The binder covers a mostly helical patch of its target, a response regulator receiver domain-containing protein from Bacteroidota. Exposed tyrosines and aliphatic side chains fill the middle of the patch, with acidic residues and neighbouring loops around the rim.

Target sequence, possibly one domain of the full protein: MKKLDCILLVDDNDADNYYHQMIIEEVGCAEAILALENAFDALDYIKSVDESVEQATPNIIFLDINMPGMNGWEFLDEYEKLSKEQKANVMVIMLSTSQNPDDKIKAKAKYGILEFVNKPLTEETLKKLIKKHFPDVLE

Starting design, an 80-residue minibinder: MPLFRRRRREREREREAYRALMRYLDERYGDMISPRQRRQAEGFIEYEARRVARSGSLNVDEGIESLDQLIFYLLNYMPQ

All structures and binding changes described here are computed predictions, not experimental observations. The binder meets the target mainly through its second and third helices. Each mutant is made from, and compared with, the baseline, meaning the best design so far.

The predicted effect of Q40K+Y77F on affinity is beneficial. In the binder's second helix, Lys40 keeps the glutamine's contact with target Met22 and adds a salt bridge to target Glu26. In the third helix, Phe77 still rests against target Pro120 but lacks the tyrosine's backbone-involving hydrogen bond with target Tyr19. Neither change can be credited separately, and both enter the baseline.

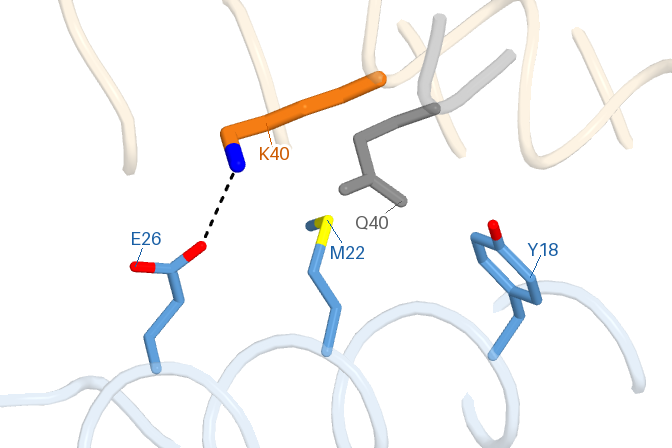
Q40K beside target Tyr18, Met22 and Glu26, with the old side chain gray, the new one orange and target residues blue. Each close-up shows one of several predicted models, with close polar atoms joined by dashes; the text follows the consensus of the predictions, so the two can differ.

The thing to know about L70M is that it leaves the modelled interaction about where it was. Leu70, in the binder's third helix, touches target Tyr19, and methionine reaches Ala15 and Tyr18 as well. One greasy side chain seems to serve as well as the other, and the baseline keeps leucine.

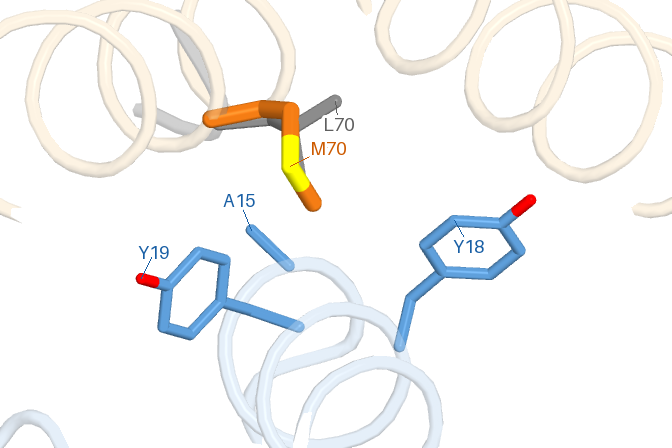
L70M with target Ala15, Tyr18 and Tyr19.

Provided M78Y is present, the binder's hold is expected to tighten. Met78, in the loop after the third helix, touches only target Tyr19. Tyrosine spreads across Tyr19, Met22, Ile23 and Glu26 and hydrogen-bonds to Glu26. A ring with a polar tip plausibly suits this spot, where nonpolar surface ends at a carboxylate. Tyr78 joins the baseline.

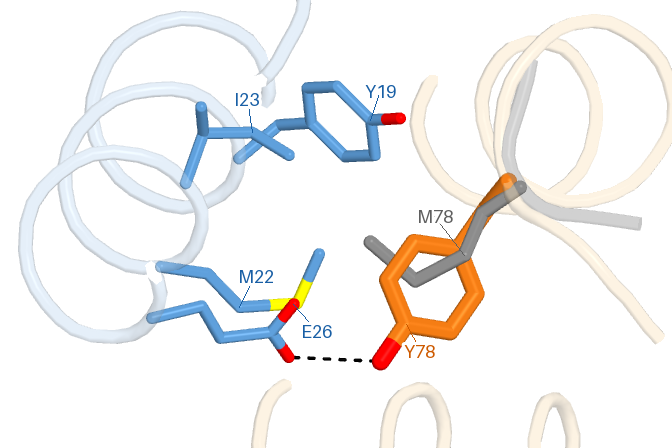
M78Y with target Tyr19, Met22, Ile23 and Glu26.

For R51Y, the computed effect on affinity is detrimental. Arg51, in the binder's second helix, forms salt bridges with target Asp14 and Glu37. Tyrosine touches and hydrogen-bonds to Glu37 alone, and a neutral ring is probably a poor substitute for a positive charge between acids. Arginine stays.

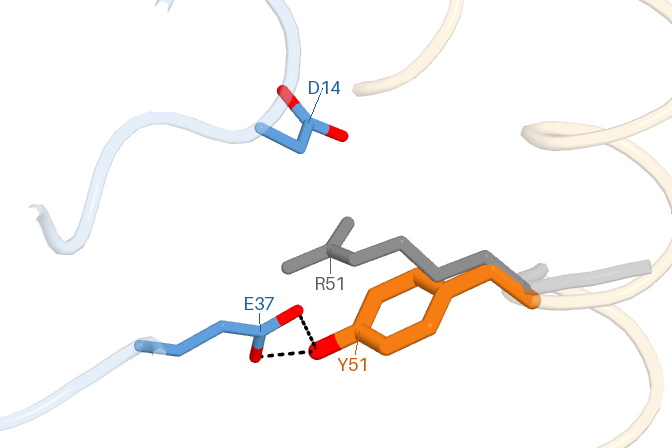
R51Y with target Asp14 and Glu37.

L70S greatly weakens the predicted interaction. The binder's leucine lies against target Tyr19, whereas serine only grazes Ala15, and the backbone hydrogen bond between binder Phe44 and target Tyr18 disappears. A small polar residue likely leaves this nonpolar part of the interface underfilled.

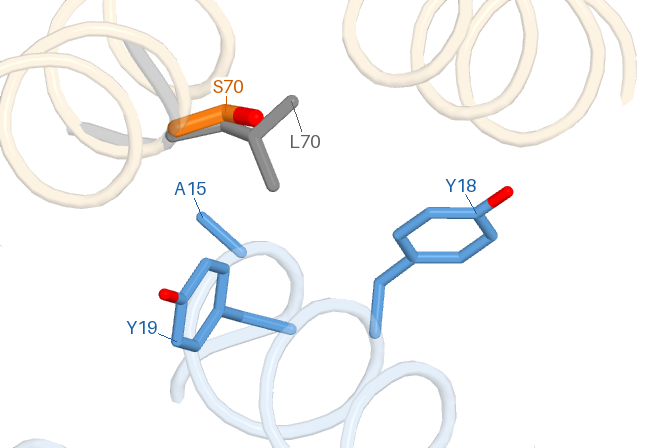
L70S with target Ala15, Tyr18 and Tyr19.

With F44D in place, the modelled hold loosens sharply. Phe44, in the binder's second helix, sits against target Ala15 and Tyr18. The mutant cannot be placed reliably on the target, so its contacts are unknown. Losing the ring and bringing a negative charge near target Asp14 are both plausible causes.

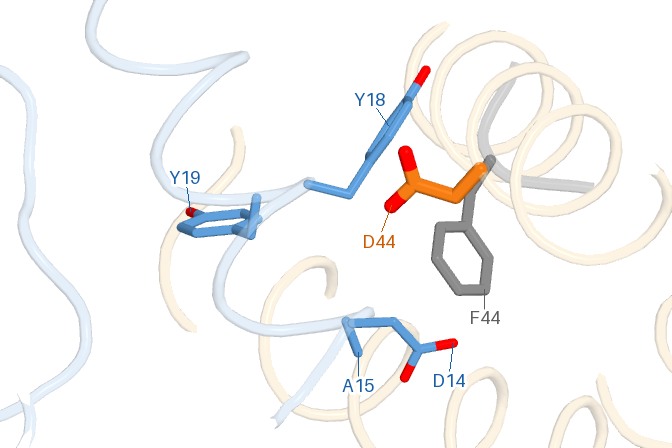
F44D laid onto the baseline's pose, with target Asp14, Ala15, Tyr18 and Tyr19.

The expected effect of F44I+Y73F on affinity is strongly detrimental. Besides replacing the ring at binder position 44, it strips the hydroxyl from Tyr73, a third-helix residue that hydrogen-bonds to target Asp16 and lies against Asp16, Tyr19 and Pro120. Again no trustworthy binding arrangement emerges, and the damage cannot be divided between the changes.

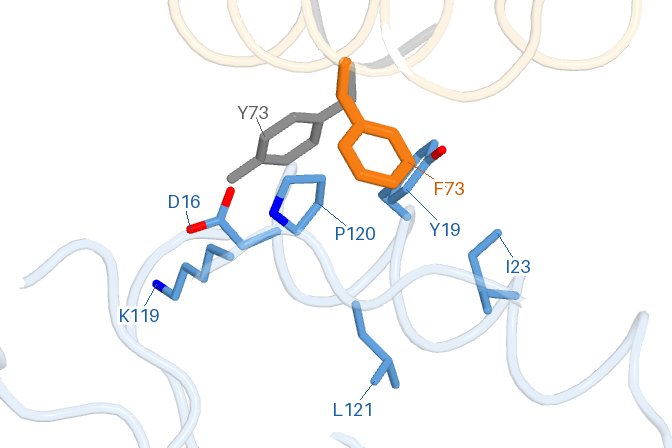
Y73F laid onto the baseline's pose, with target Asp16, Tyr19, Ile23, Lys119 and Pro120.

L70I+Y73L+F77M weakens the computed interaction considerably. On the binder's third helix, Ile70 touches target Ala15 instead of Tyr19. Leu73 keeps target Tyr19 and Pro120 but loses Asp16 altogether, while Met77 adds Tyr19 and Thr122 to its Pro120 contact. Binder Tyr78 also slips off target Met22. Giving up the aromatic rings may be the cost, though no change is isolated.

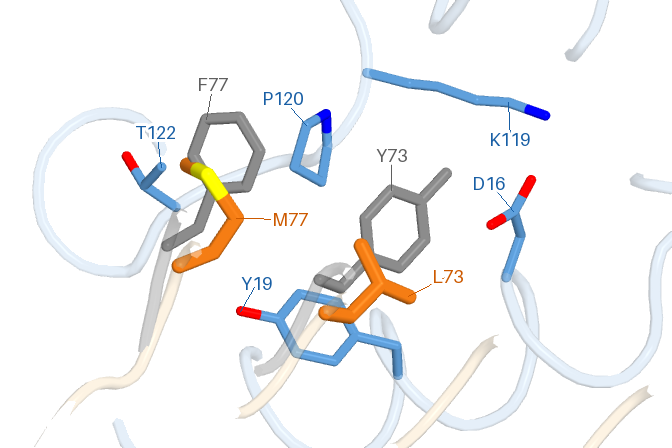
Y73L and F77M with target Asp16, Tyr19, Lys119, Pro120 and Thr122.

When I33L+E48K+L70V is present, the hold is predicted to tighten. Glu48, in the binder's second helix, sits close to the like-charged target Asp14, and lysine turns that repulsion into a salt bridge. Val70 touches target Ala15 rather than Tyr19, and loop position 33 has no lasting target contact before or after. The charge reversal is the most obvious explanation, but it is not tested alone. All three changes enter the baseline.

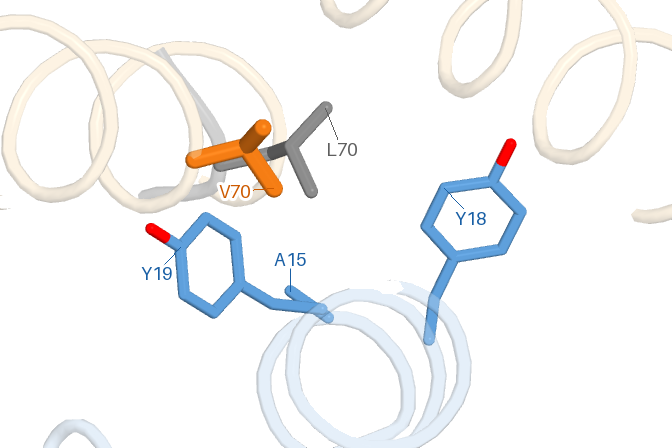
L70V with target Ala15, Tyr18 and Tyr19.

The modelled effect of R51Y+Y73F on affinity is unfavourable. Binder Tyr51 touches target Asp14 and hydrogen-bonds to Glu37, but the salt bridges are gone. Binder Phe73 keeps the ring's contacts without the hydrogen bond to target Asp16. R51Y scores a loss by itself on an earlier baseline, so the hydroxyl's share is unclear.

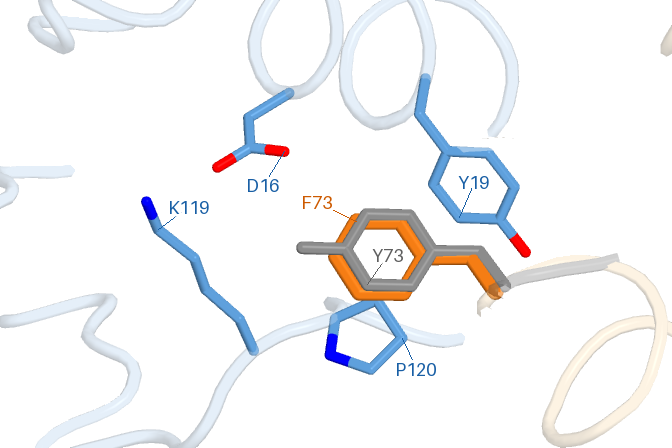
Y73F with target Asp16, Tyr19, Lys119 and Pro120.

Y47E+Y73F weakens the predicted interaction. Position 47, in the binder's second helix, touches target Tyr18 as either residue, but glutamate trades a ring for a negative charge facing an acidic surface. Binder Phe73 again lacks the bond to target Asp16. Either change could be responsible.

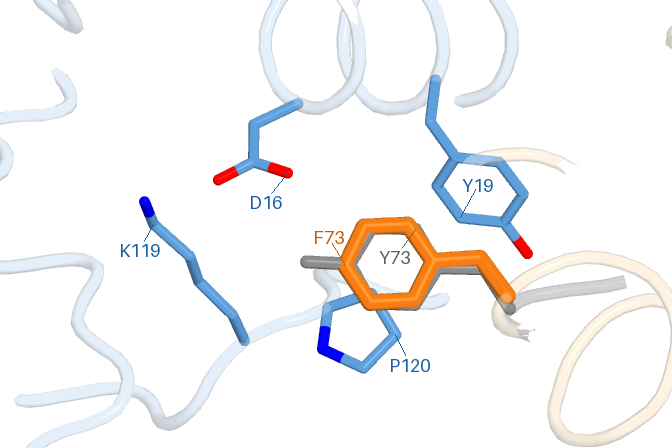
Y73F with target Asp16, Tyr19, Lys119 and Pro120.

With F44I alone, the hold is expected to loosen. Binder Ile44 still touches target Tyr18, but loses the Ala15 contact and the backbone hydrogen bond with Tyr18. Being hydrophobic is apparently not enough here, and a flat ring probably fits better than a branched chain.

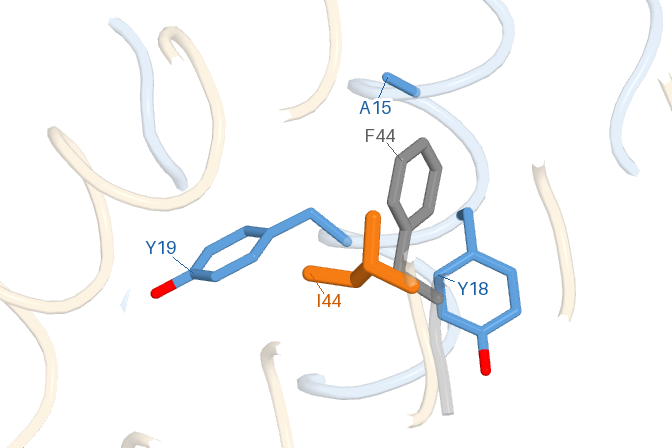
F44I with target Ala15, Tyr18 and Tyr19.

For V70I+Y73F+Y78P, the computed effect on affinity is severely detrimental. Binder Ile70 adds target Tyr19 to its Ala15 contact, and Phe73 gives up the hydrogen bond to target Asp16. Proline at 78 retains none of the tyrosine's contacts with target Met22, Ile23 and Glu26. That is the biggest visible loss and a likely contributor.

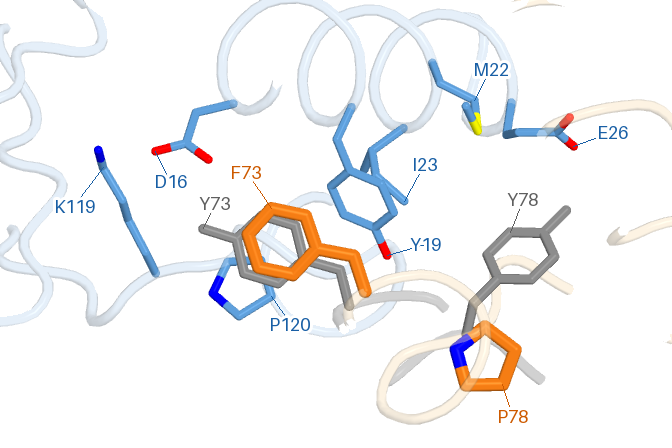
Y73F and Y78P with target Asp16, Tyr19, Met22, Ile23, Glu26, Lys119 and Pro120.

F44W+V70S+F77W greatly weakens the modelled interaction. In the baseline, these binder positions cover target Ala15, Tyr18, Pro120 and Thr122, but the mutant's placement is too uncertain to read contacts from. Serine at 70 is already suspect from L70S, so this says little about either tryptophan.

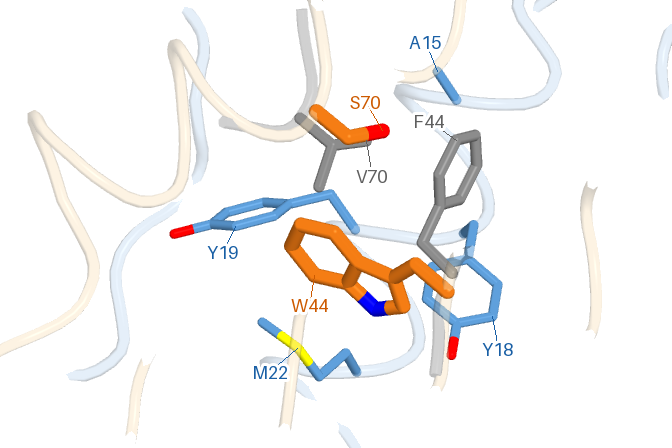
F44W and V70S laid onto the baseline's pose, with target Ala15, Tyr18, Tyr19 and Met22.

Given K40I, the predicted hold stays about the same. Binder Ile40 keeps the contact with target Met22 and drops the salt bridge to Glu26. That bridge may be worth little, or a greasier contact with Met22 may offset its loss. The baseline keeps lysine.

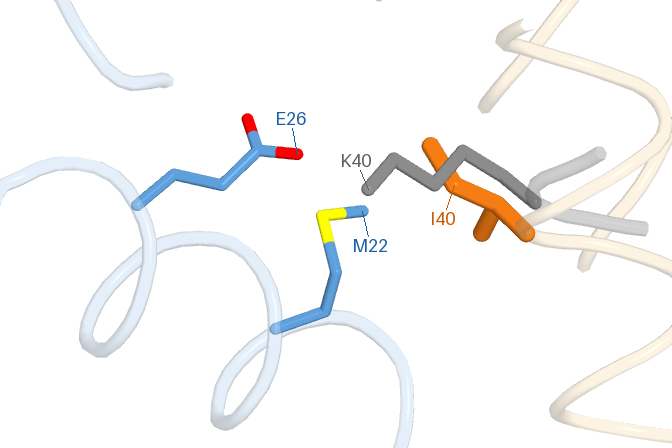
K40I with target Met22 and Glu26.

The expected effect of Y73I on affinity is strongly detrimental. Binder Ile73 still reaches target Tyr19 and Pro120 but neither touches nor hydrogen-bonds to Asp16. Binder Phe44 also loses its contact with target Ala15. This single change suggests that the tyrosine's reach, ring and hydroxyl together, matters greatly.

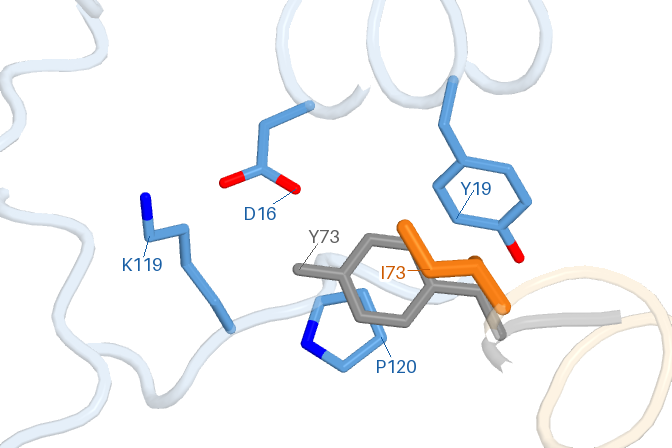
Y73I with target Asp16, Tyr19, Lys119 and Pro120.

F44Y leaves the computed interaction essentially unchanged. The binder's ring still sits against target Ala15 and Tyr18, and a hydrogen bond to Asp14 appears while the backbone bond with Tyr18 goes. Keeping the ring seems to be what counts, and the baseline retains phenylalanine.

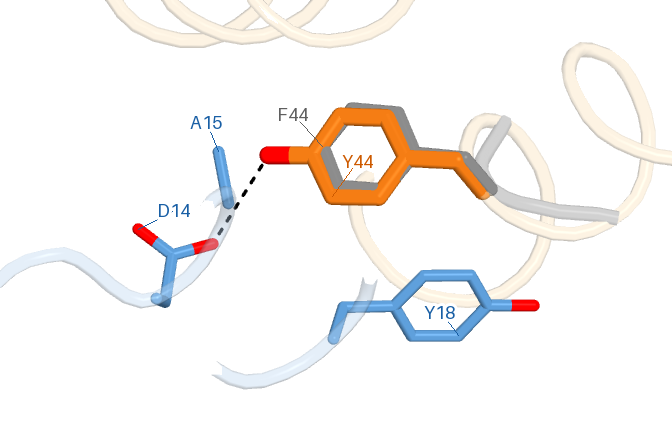
F44Y with target Asp14, Ala15 and Tyr18.

Once L74D is present, the hold is predicted to loosen drastically. Leu74, in the binder's third helix, lies against target Tyr19. Aspartate hydrogen-bonds to that residue instead, while binder Phe77 and Tyr78 lose target Thr122 and Met22, respectively. The new bond probably cannot repay the cost of putting a charge among nonpolar side chains.

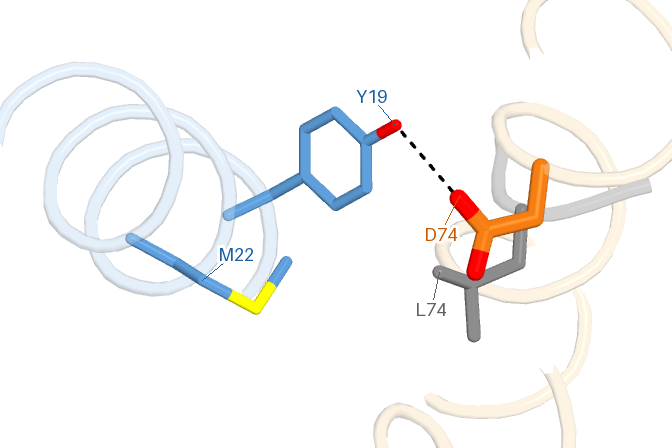
L74D with target Tyr19 and Met22.

The modelled effect of F44Y+F77Y+Y78R on affinity is heavily detrimental. Binder Tyr44 keeps its contacts and adds a hydrogen bond to target Asp14, and binder Tyr77 stays against target Pro120 and Thr122. Arg78 finds no stable partner, even with target Glu26 available. Since F44Y alone is neutral, suspicion falls mainly on the loss of Tyr78, although F77Y may contribute.

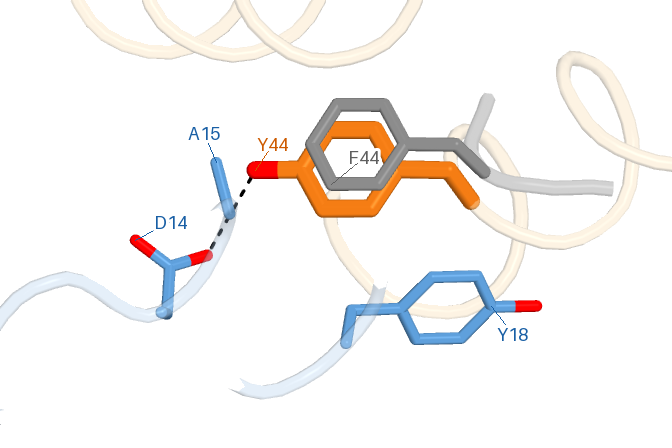
F44Y with target Asp14, Ala15 and Tyr18.

The best design overall carries I33L+Q40K+E48K+L70V+Y77F+M78Y. It is predicted to bind far better than the starting design, and its interface is modelled with confidence.

Final sequence: MPLFRRRRREREREREAYRALMRYLDERYGDMLSPRQRRKAEGFIEYKARRVARSGSLNVDEGIESLDQVIFYLLNFYPQ

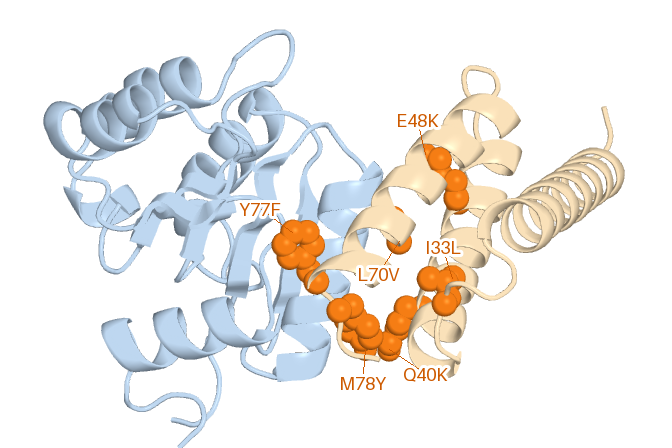
The final complex, with the target pale blue, the binder pale orange and side chains that differ from the start as orange spheres.

The predictions favor a binder that covers this target's nonpolar centre with aromatic rings. That means phenylalanine or tyrosine at binder position 44 against target Ala15 and Tyr18, tyrosine at 73 spanning target Asp16, Tyr19 and Pro120, and tyrosine at 78 over target Met22, Ile23 and Glu26. Binder positions 70 and 74 do best with hydrophobic side chains beside target Ala15 and Tyr19. Phe77 and Tyr47 accompany the best design, but are tested only in combinations.

At the acidic rim, the predictions favor positive charge: binder Arg51 between target Asp14 and Glu37, and probably Lys48 beside Asp14. Binder position 40 accepts either lysine or isoleucine. They disfavor aspartate at binder positions 44 and 74, serine at 70, and isoleucine in place of the rings at 44 and 73. Every mutant that replaces Tyr73 or Tyr78 fares worse, although the value of the Tyr73 hydroxyl alone remains unsettled.